The starting design is a 90-residue minibinder that sits against the flagellar protein FlbD from Eubacteriales, holding it mainly with one strand and one helix.

Target sequence: MIYVTRLKGTEFAINSDLIEIMEETPDTVITLTGGNKYVVSESIEVLIERIAEFRRRCRQICKVEEQQNL

Starting binder: SKRVRIPGSAANLREKKEFLEQLRKLGGAMAENPDAYIEAFRRMGLSDDFIELVKDLVRLYRDYQAGKVSPIDVAFDYLVIMWKMKKMLS

This is the structural model for those sequences.
Amino acid sequence: MIYVTRLKGTEFAINSDLIEIMEETPDTVITLTGGNKYVVSESIEVLIERIAEFRRRCRQICKVEEQQNL
Amino acid sequence: SKRVRIPGSAANLREKKEFLEQLRKLGGAMAENPDAYIEAFRRMGLSDDFIELVKDLVRLYRDYQAGKVSPIDVAFDYLVIMWKMKKMLS
Repeated sequence: MIYVTRLKGTEFAINSDLIEIMEETPDTVITLTGGNKYVVSESIEVLIERIAEFRRRCRQICKVEEQQNL
Repeated sequence: SKRVRIPGSAANLREKKEFLEQLRKLGGAMAENPDAYIEAFRRMGLSDDFIELVKDLVRLYRDYQAGKVSPIDVAFDYLVIMWKMKKMLS
């Protein structure tokens, strides 16, 4: 899950595992599996960084849990 | 306009494979002699920030080769590095 911002300024969460396409036209349009589209204010650069950071944090949490469960 | 297919979706498995192949070729070449590439980029006038991305790319390649990071997480990290490099080169 990553947080994104509507053009009007309200935030909402998107399941990043469902994102297929991002396109700047000139605002960012996110297309999900199934064809749903969302217009957000963040650039593609910001969004891919948020996805990558979320995935890195999840991986680090899993490593800590595995070490603690030994 | 800028457009990207995100490698984490099942519909975008080809993009994941393409990013991993790009990393293997580019990261592999740089990892064989990183200092030569860094020196060449500095002579071209590229910033310290760009040089740090080159170092990140080499580290990502080595972690991928060592099996330390899953292929999908590698593809995302590659996408971030390359997107930042492309922005600095434009």

Every structure and binding outcome here is computed, not measured.

The binder's first strand pairs with the target through backbone hydrogen bonds, from binder K2, V4 and I6 to target E24, M22 and E20. The following loop also meets target E20. The binder's fourth helix lays F76, L79, V80 and W83 over the patch around target I44, I48 and I51, with salt bridges on either side. Each mutant is compared with the working design, the best so far, which begins as this one.

Is the E15A/V69I mutant predicted to gain or lose affinity?

Result: It gains predicted affinity and becomes the working design. In a binder loop, V69 only grazes target R59, whereas the larger isoleucine rests against it. Binder N12 also settles against target E20. Position 15, in the binder's first helix, makes no lasting contact either way, but neither replacement is tested alone, so neither can take the credit.

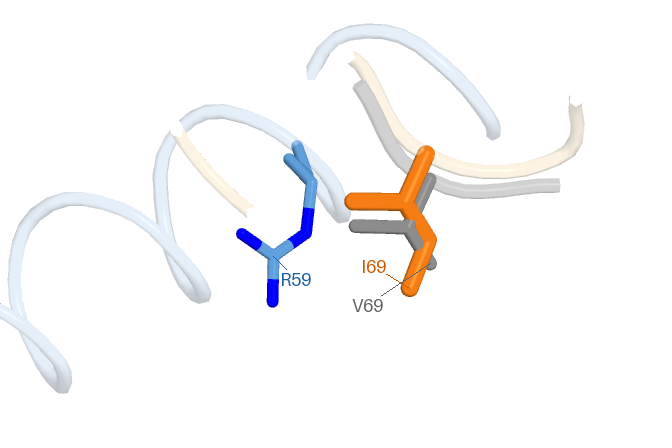
V69I beside target R59, with the old side chain gray, the new one orange and the target blue. Here and below, any dashes link polar atoms that lie close in one sampled model; some don't hold up in repeat predictions, and the text doesn't count them.

How does L79N affect the computed favourability of binding?

Result: It drops sharply. Binder L79 lies against target I48, and with asparagine the binder cannot be placed reliably. A polar amide probably suits this hydrophobic spot poorly.

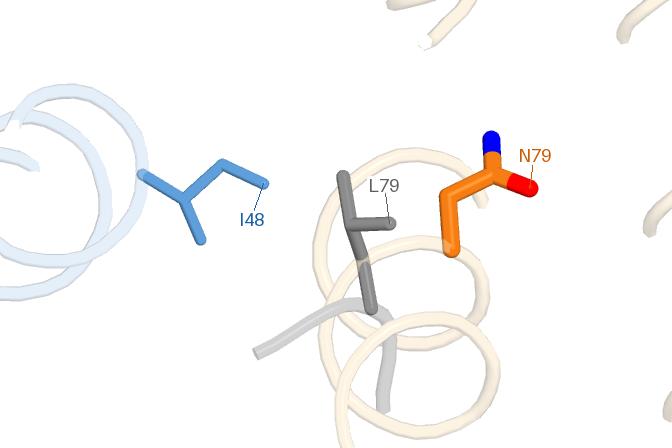
L79N with target I48.

Is R3K expected to enhance or reduce affinity?

Result: It is expected to do neither, so R3 stays. Both long, positive side chains reach from the binder's strand across target I21 and E23.

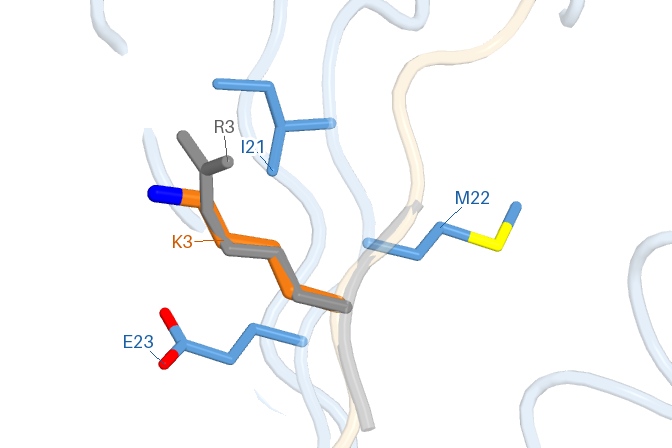
R3K with target I21, M22 and E23.

Does D77E weaken or strengthen predicted binding?

Result: It strengthens it greatly, and E77 joins the working design. Either acid on the binder's fourth helix forms salt bridges with target R56 and R59, so the pairings alone do not explain the gain. Glutamate's extra length may let it meet the arginines with less strain.

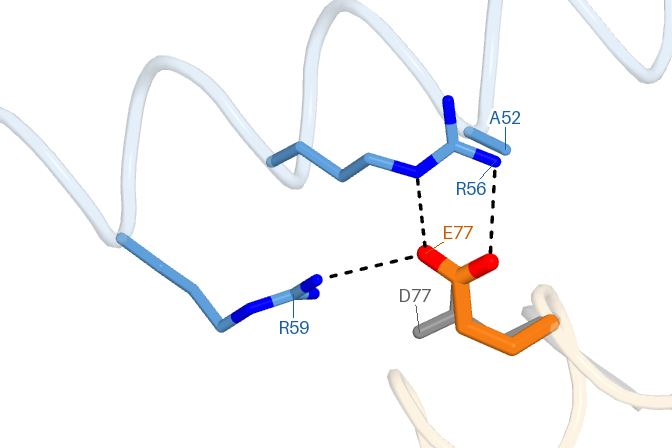
D77E with target A52, R56 and R59.

With I6V, is modelled binding increased, decreased or unchanged?

Result: Decreased, so I6 stays. Valine keeps this strand position's backbone hydrogen bond and its contacts with target I19, E20 and M22. Binder R3 even gains a salt bridge to target E23, and binder V4 a contact with target M22. The smaller side chain may simply fill the space less well.

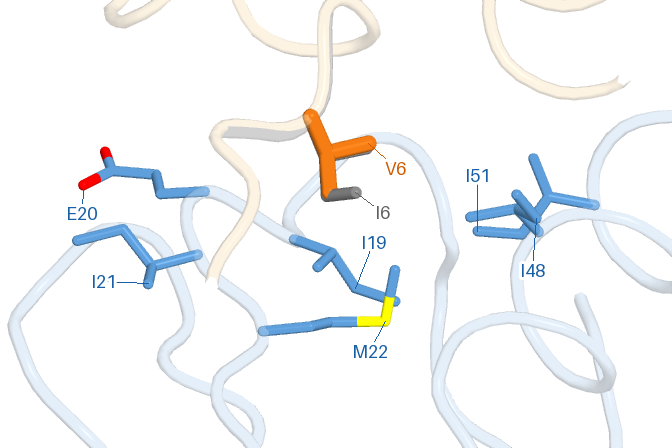
I6V with target I19, E20, I21, M22, I48 and I51.

Does the K2A mutant gain or lose predicted affinity?

Result: Neither, and K2 is retained. Its hydrogen bond to target E24 comes from the backbone, which alanine also supplies. A salt bridge appears between binder R3 and target E23, without evident benefit.

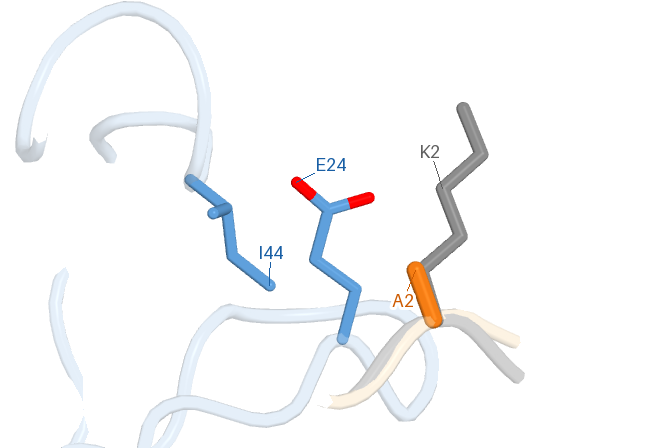
K2A with target E24 and I44.

What does S9R/N12S do to the computed favourability of binding?

Result: It falls steeply. In the loop after the binder's strand, N12 leans on target E20 and hydrogen-bonds to its backbone, while the shorter serine holds no lasting contact. Binder S9 brushes target D17, E20 and T33, and arginine brushes only D17. Losing N12 is a plausible cause, though the two effects cannot be separated.

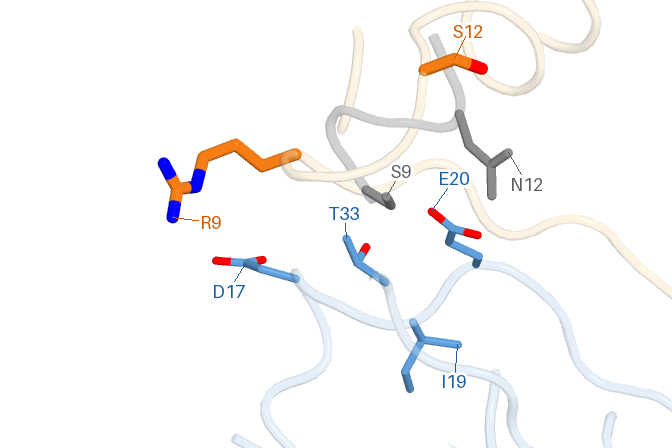
S9R/N12S with target D17, I19, E20 and T33.

Is S9P/E52Q expected to be affinity-enhancing or affinity-reducing?

Result: Neither is expected, and the pair is not carried forward. Proline turns the binder loop's glancing contact with target D17 into a fuller one, and binder R3 pairs with target E23. Position 52, in the binder's third helix, has no consistent target partner before or after.

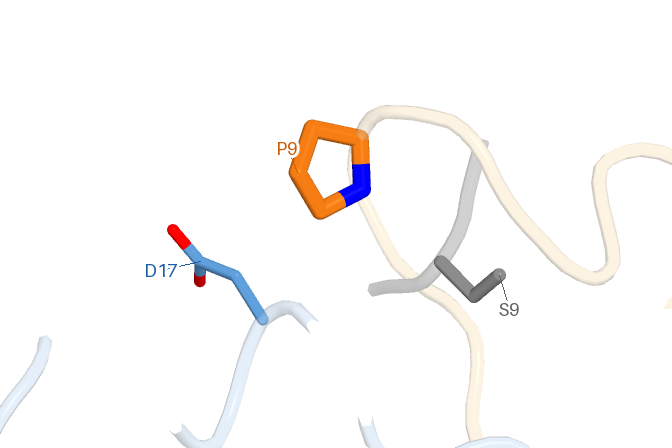
S9P with target D17, the old binder overlaid on the new pose.

Is F76D predicted to weaken or strengthen binding?

Result: It weakens predicted binding greatly. On the binder's fourth helix, F76 covers target I51 and R55. Aspartate touches target A52 and forms a salt bridge with R55, but leaves I51. Binder P7 gains a backbone hydrogen bond to target R55, while the bridges from binder D73 to target R55 and binder E77 to target R59 disappear. The new charge seems to sacrifice hydrophobic contact and compete with existing pairs.

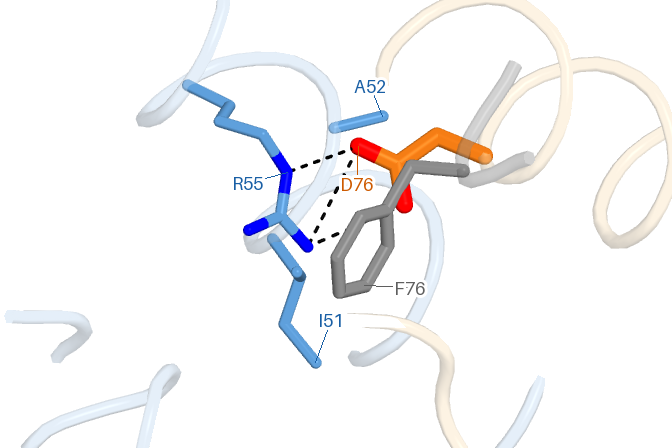
F76D with target I51, A52 and R55.

Does F76I leave modelled binding increased, decreased or unchanged?

Result: Increased, and I76 enters the working design. Isoleucine keeps the contacts with target I51 and R55 and adds A52. Since aspartate also reaches A52, the likely advantage is a snug shape that remains hydrophobic.

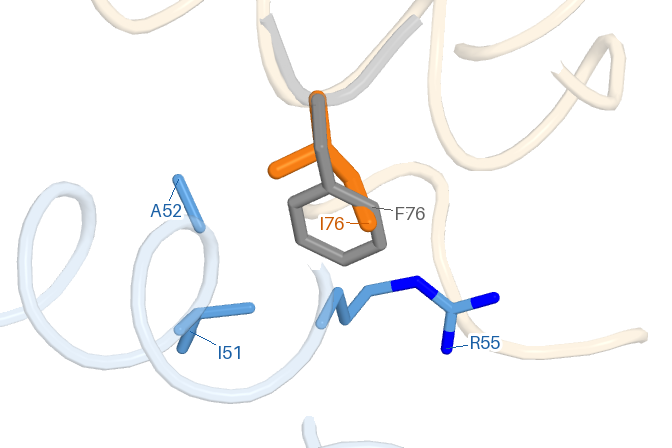
F76I with target I51, A52 and R55.

Is the A11L mutant predicted to gain or lose affinity?

Result: It loses predicted affinity. In the binder's loop, A11 tucks against target E20, whereas leucine meets target T33 instead. Binder N12 loses its packing against target E20, as does binder D73 against target R55. The added bulk may unseat the loop.

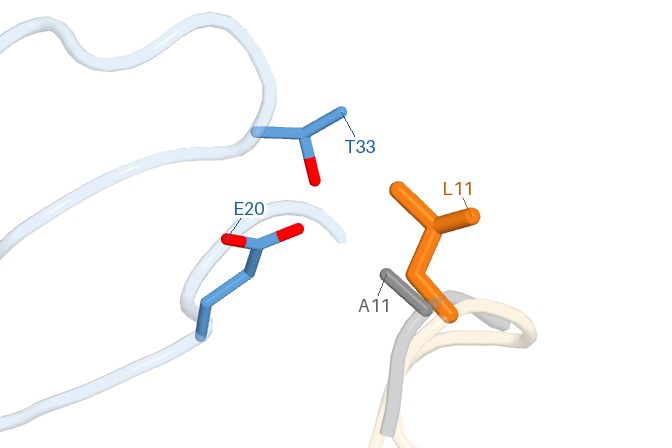
A11L with target E20 and T33.

How is the computed favourability of binding affected by E77A/K84N?

Result: It goes far down. The binder's fourth helix loses the salt bridges from E77 to target R56 and R59, and from K84 to target E49. Alanine has no lasting partner, asparagine only skims target E45, and binder V80 parts from target E49. Lost charge pairing probably explains the drop, but each replacement's share is unknown.

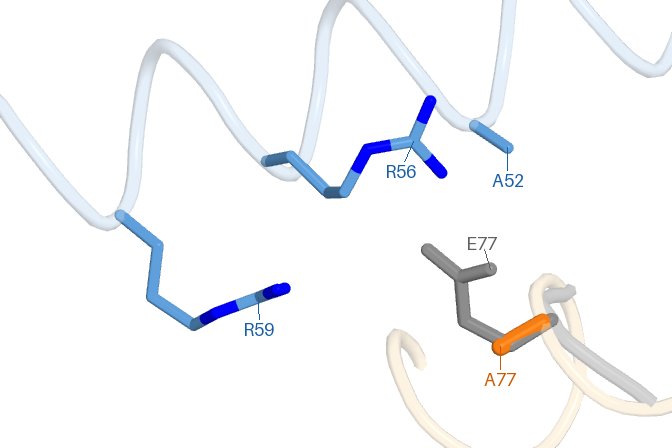
E77A with target A52, R56 and R59.

Is V4H/I69L expected to enhance or reduce affinity?

Result: It is expected to reduce it greatly. Histidine keeps binder V4's backbone bond to target M22 and contact with target I44, and leucine still rests on target R59. However, binder K2 loses its backbone bond to target E24, and binder D73 its packing against target R55. A bulkier, more polar histidine may lift the strand's end, although I69L could also contribute.

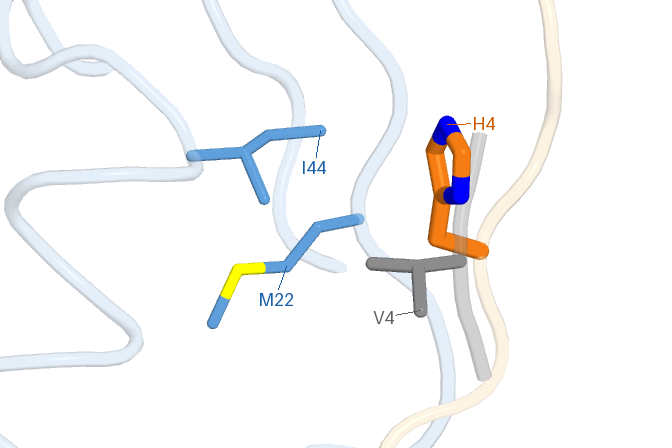
V4H with target M22 and I44.

Does W83F weaken or strengthen predicted binding?

Result: It weakens it. From the binder's fourth helix, W83 spans target I44, E45 and I48. Phenylalanine keeps the isoleucines but misses E45, suggesting that the broader ring is useful here.

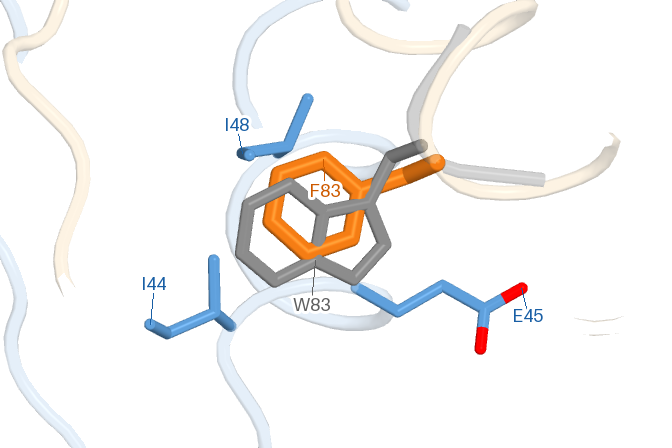
W83F with target I44, E45 and I48.

With G8N, is modelled binding increased, decreased or unchanged?

Result: Essentially unchanged, so G8 stays. This binder loop glycine hardly reaches target D17. Asparagine lies against it and hydrogen-bonds to the backbone of target S16, but these contacts may only replace ones with water.

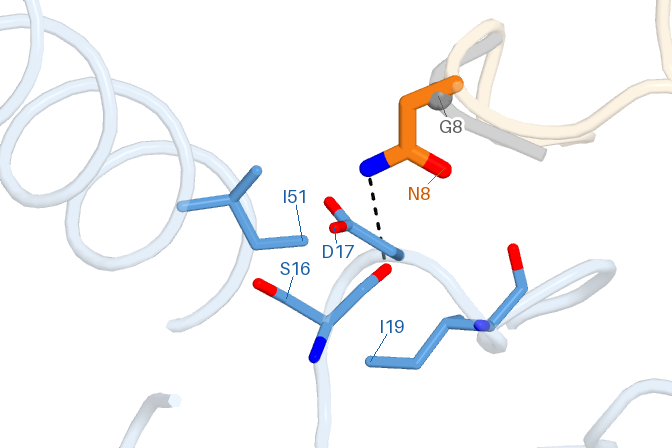
G8N with target S16, D17, I19 and I51.

Does the R5Y mutant gain or lose predicted affinity?

Result: Neither; predicted affinity is about the same, and R5 stays. On the binder's strand, arginine lightly touches target E20 and I21. Tyrosine sits more fully on I21, to no clear advantage.

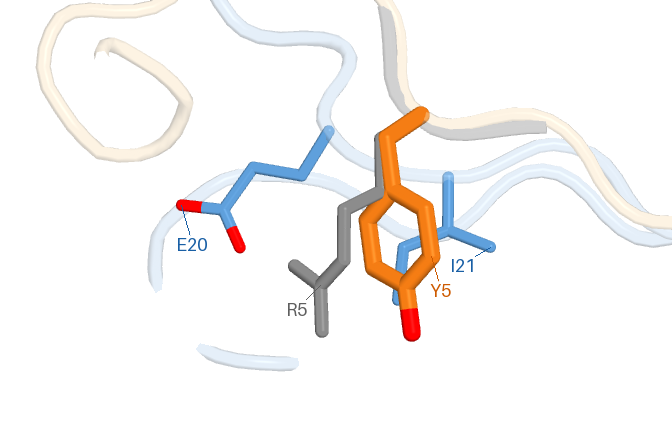
R5Y with target E20 and I21.

How does L79P affect the computed favourability of binding?

Result: It falls sharply. Where binder L79 meets target I48 in the working design, the mutant yields no trustworthy bound arrangement. Proline probably disturbs the fourth helix and, like asparagine, removes leucine's hydrophobic reach.

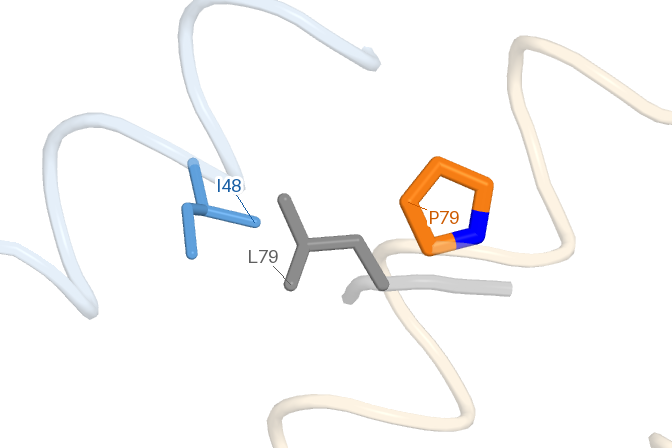
L79P with target I48.

The best design overall carries E15A/V69I/F76I/D77E. It is predicted to bind far better than the start, with a confidently modelled interface.

Final binder: SKRVRIPGSAANLRAKKEFLEQLRKLGGAMAENPDAYIEAFRRMGLSDDFIELVKDLVRLYRDYQAGKISPIDVAIEYLVIMWKMKKMLS

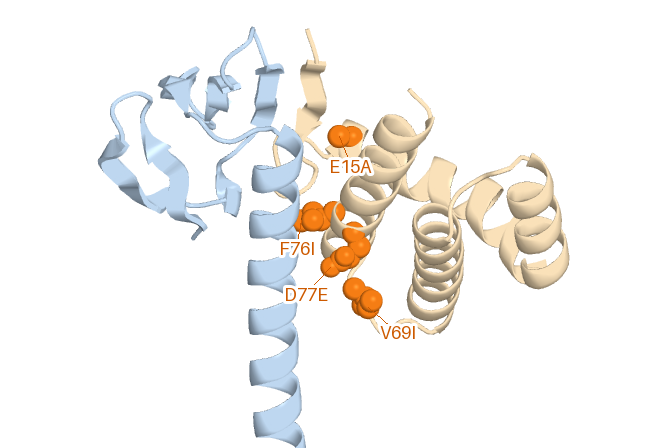
The final complex, with the target pale blue, the binder pale orange and the side chains that differ from the start as orange spheres.

Against FlbD, the predictions favor a binder strand paired with target E20 to E24, carrying isoleucine at 6 and probably a compact hydrophobic residue at 4. Binder positions 2, 3, 5 and 8 tolerate the replacements tried, and extra contacts there bring no clear gain. In the loop, the predictions favor a small residue at 11 and, less certainly, asparagine at 12.

On the binder's fourth helix, they favor hydrophobic I76, L79 and a broad W83 over target I44, I48 and I51. Complementary charges flank this patch: binder D73 and especially glutamate at 77 face the target's arginines, while binder K84 and K87 face target E49 and E45. Isoleucine at binder position 69 may also help. The predictions argue against asparagine or proline at 79, an acid at 76, smaller side chains at 6 or 83, bulk at 11, and removing the charges at 77 and 84 together.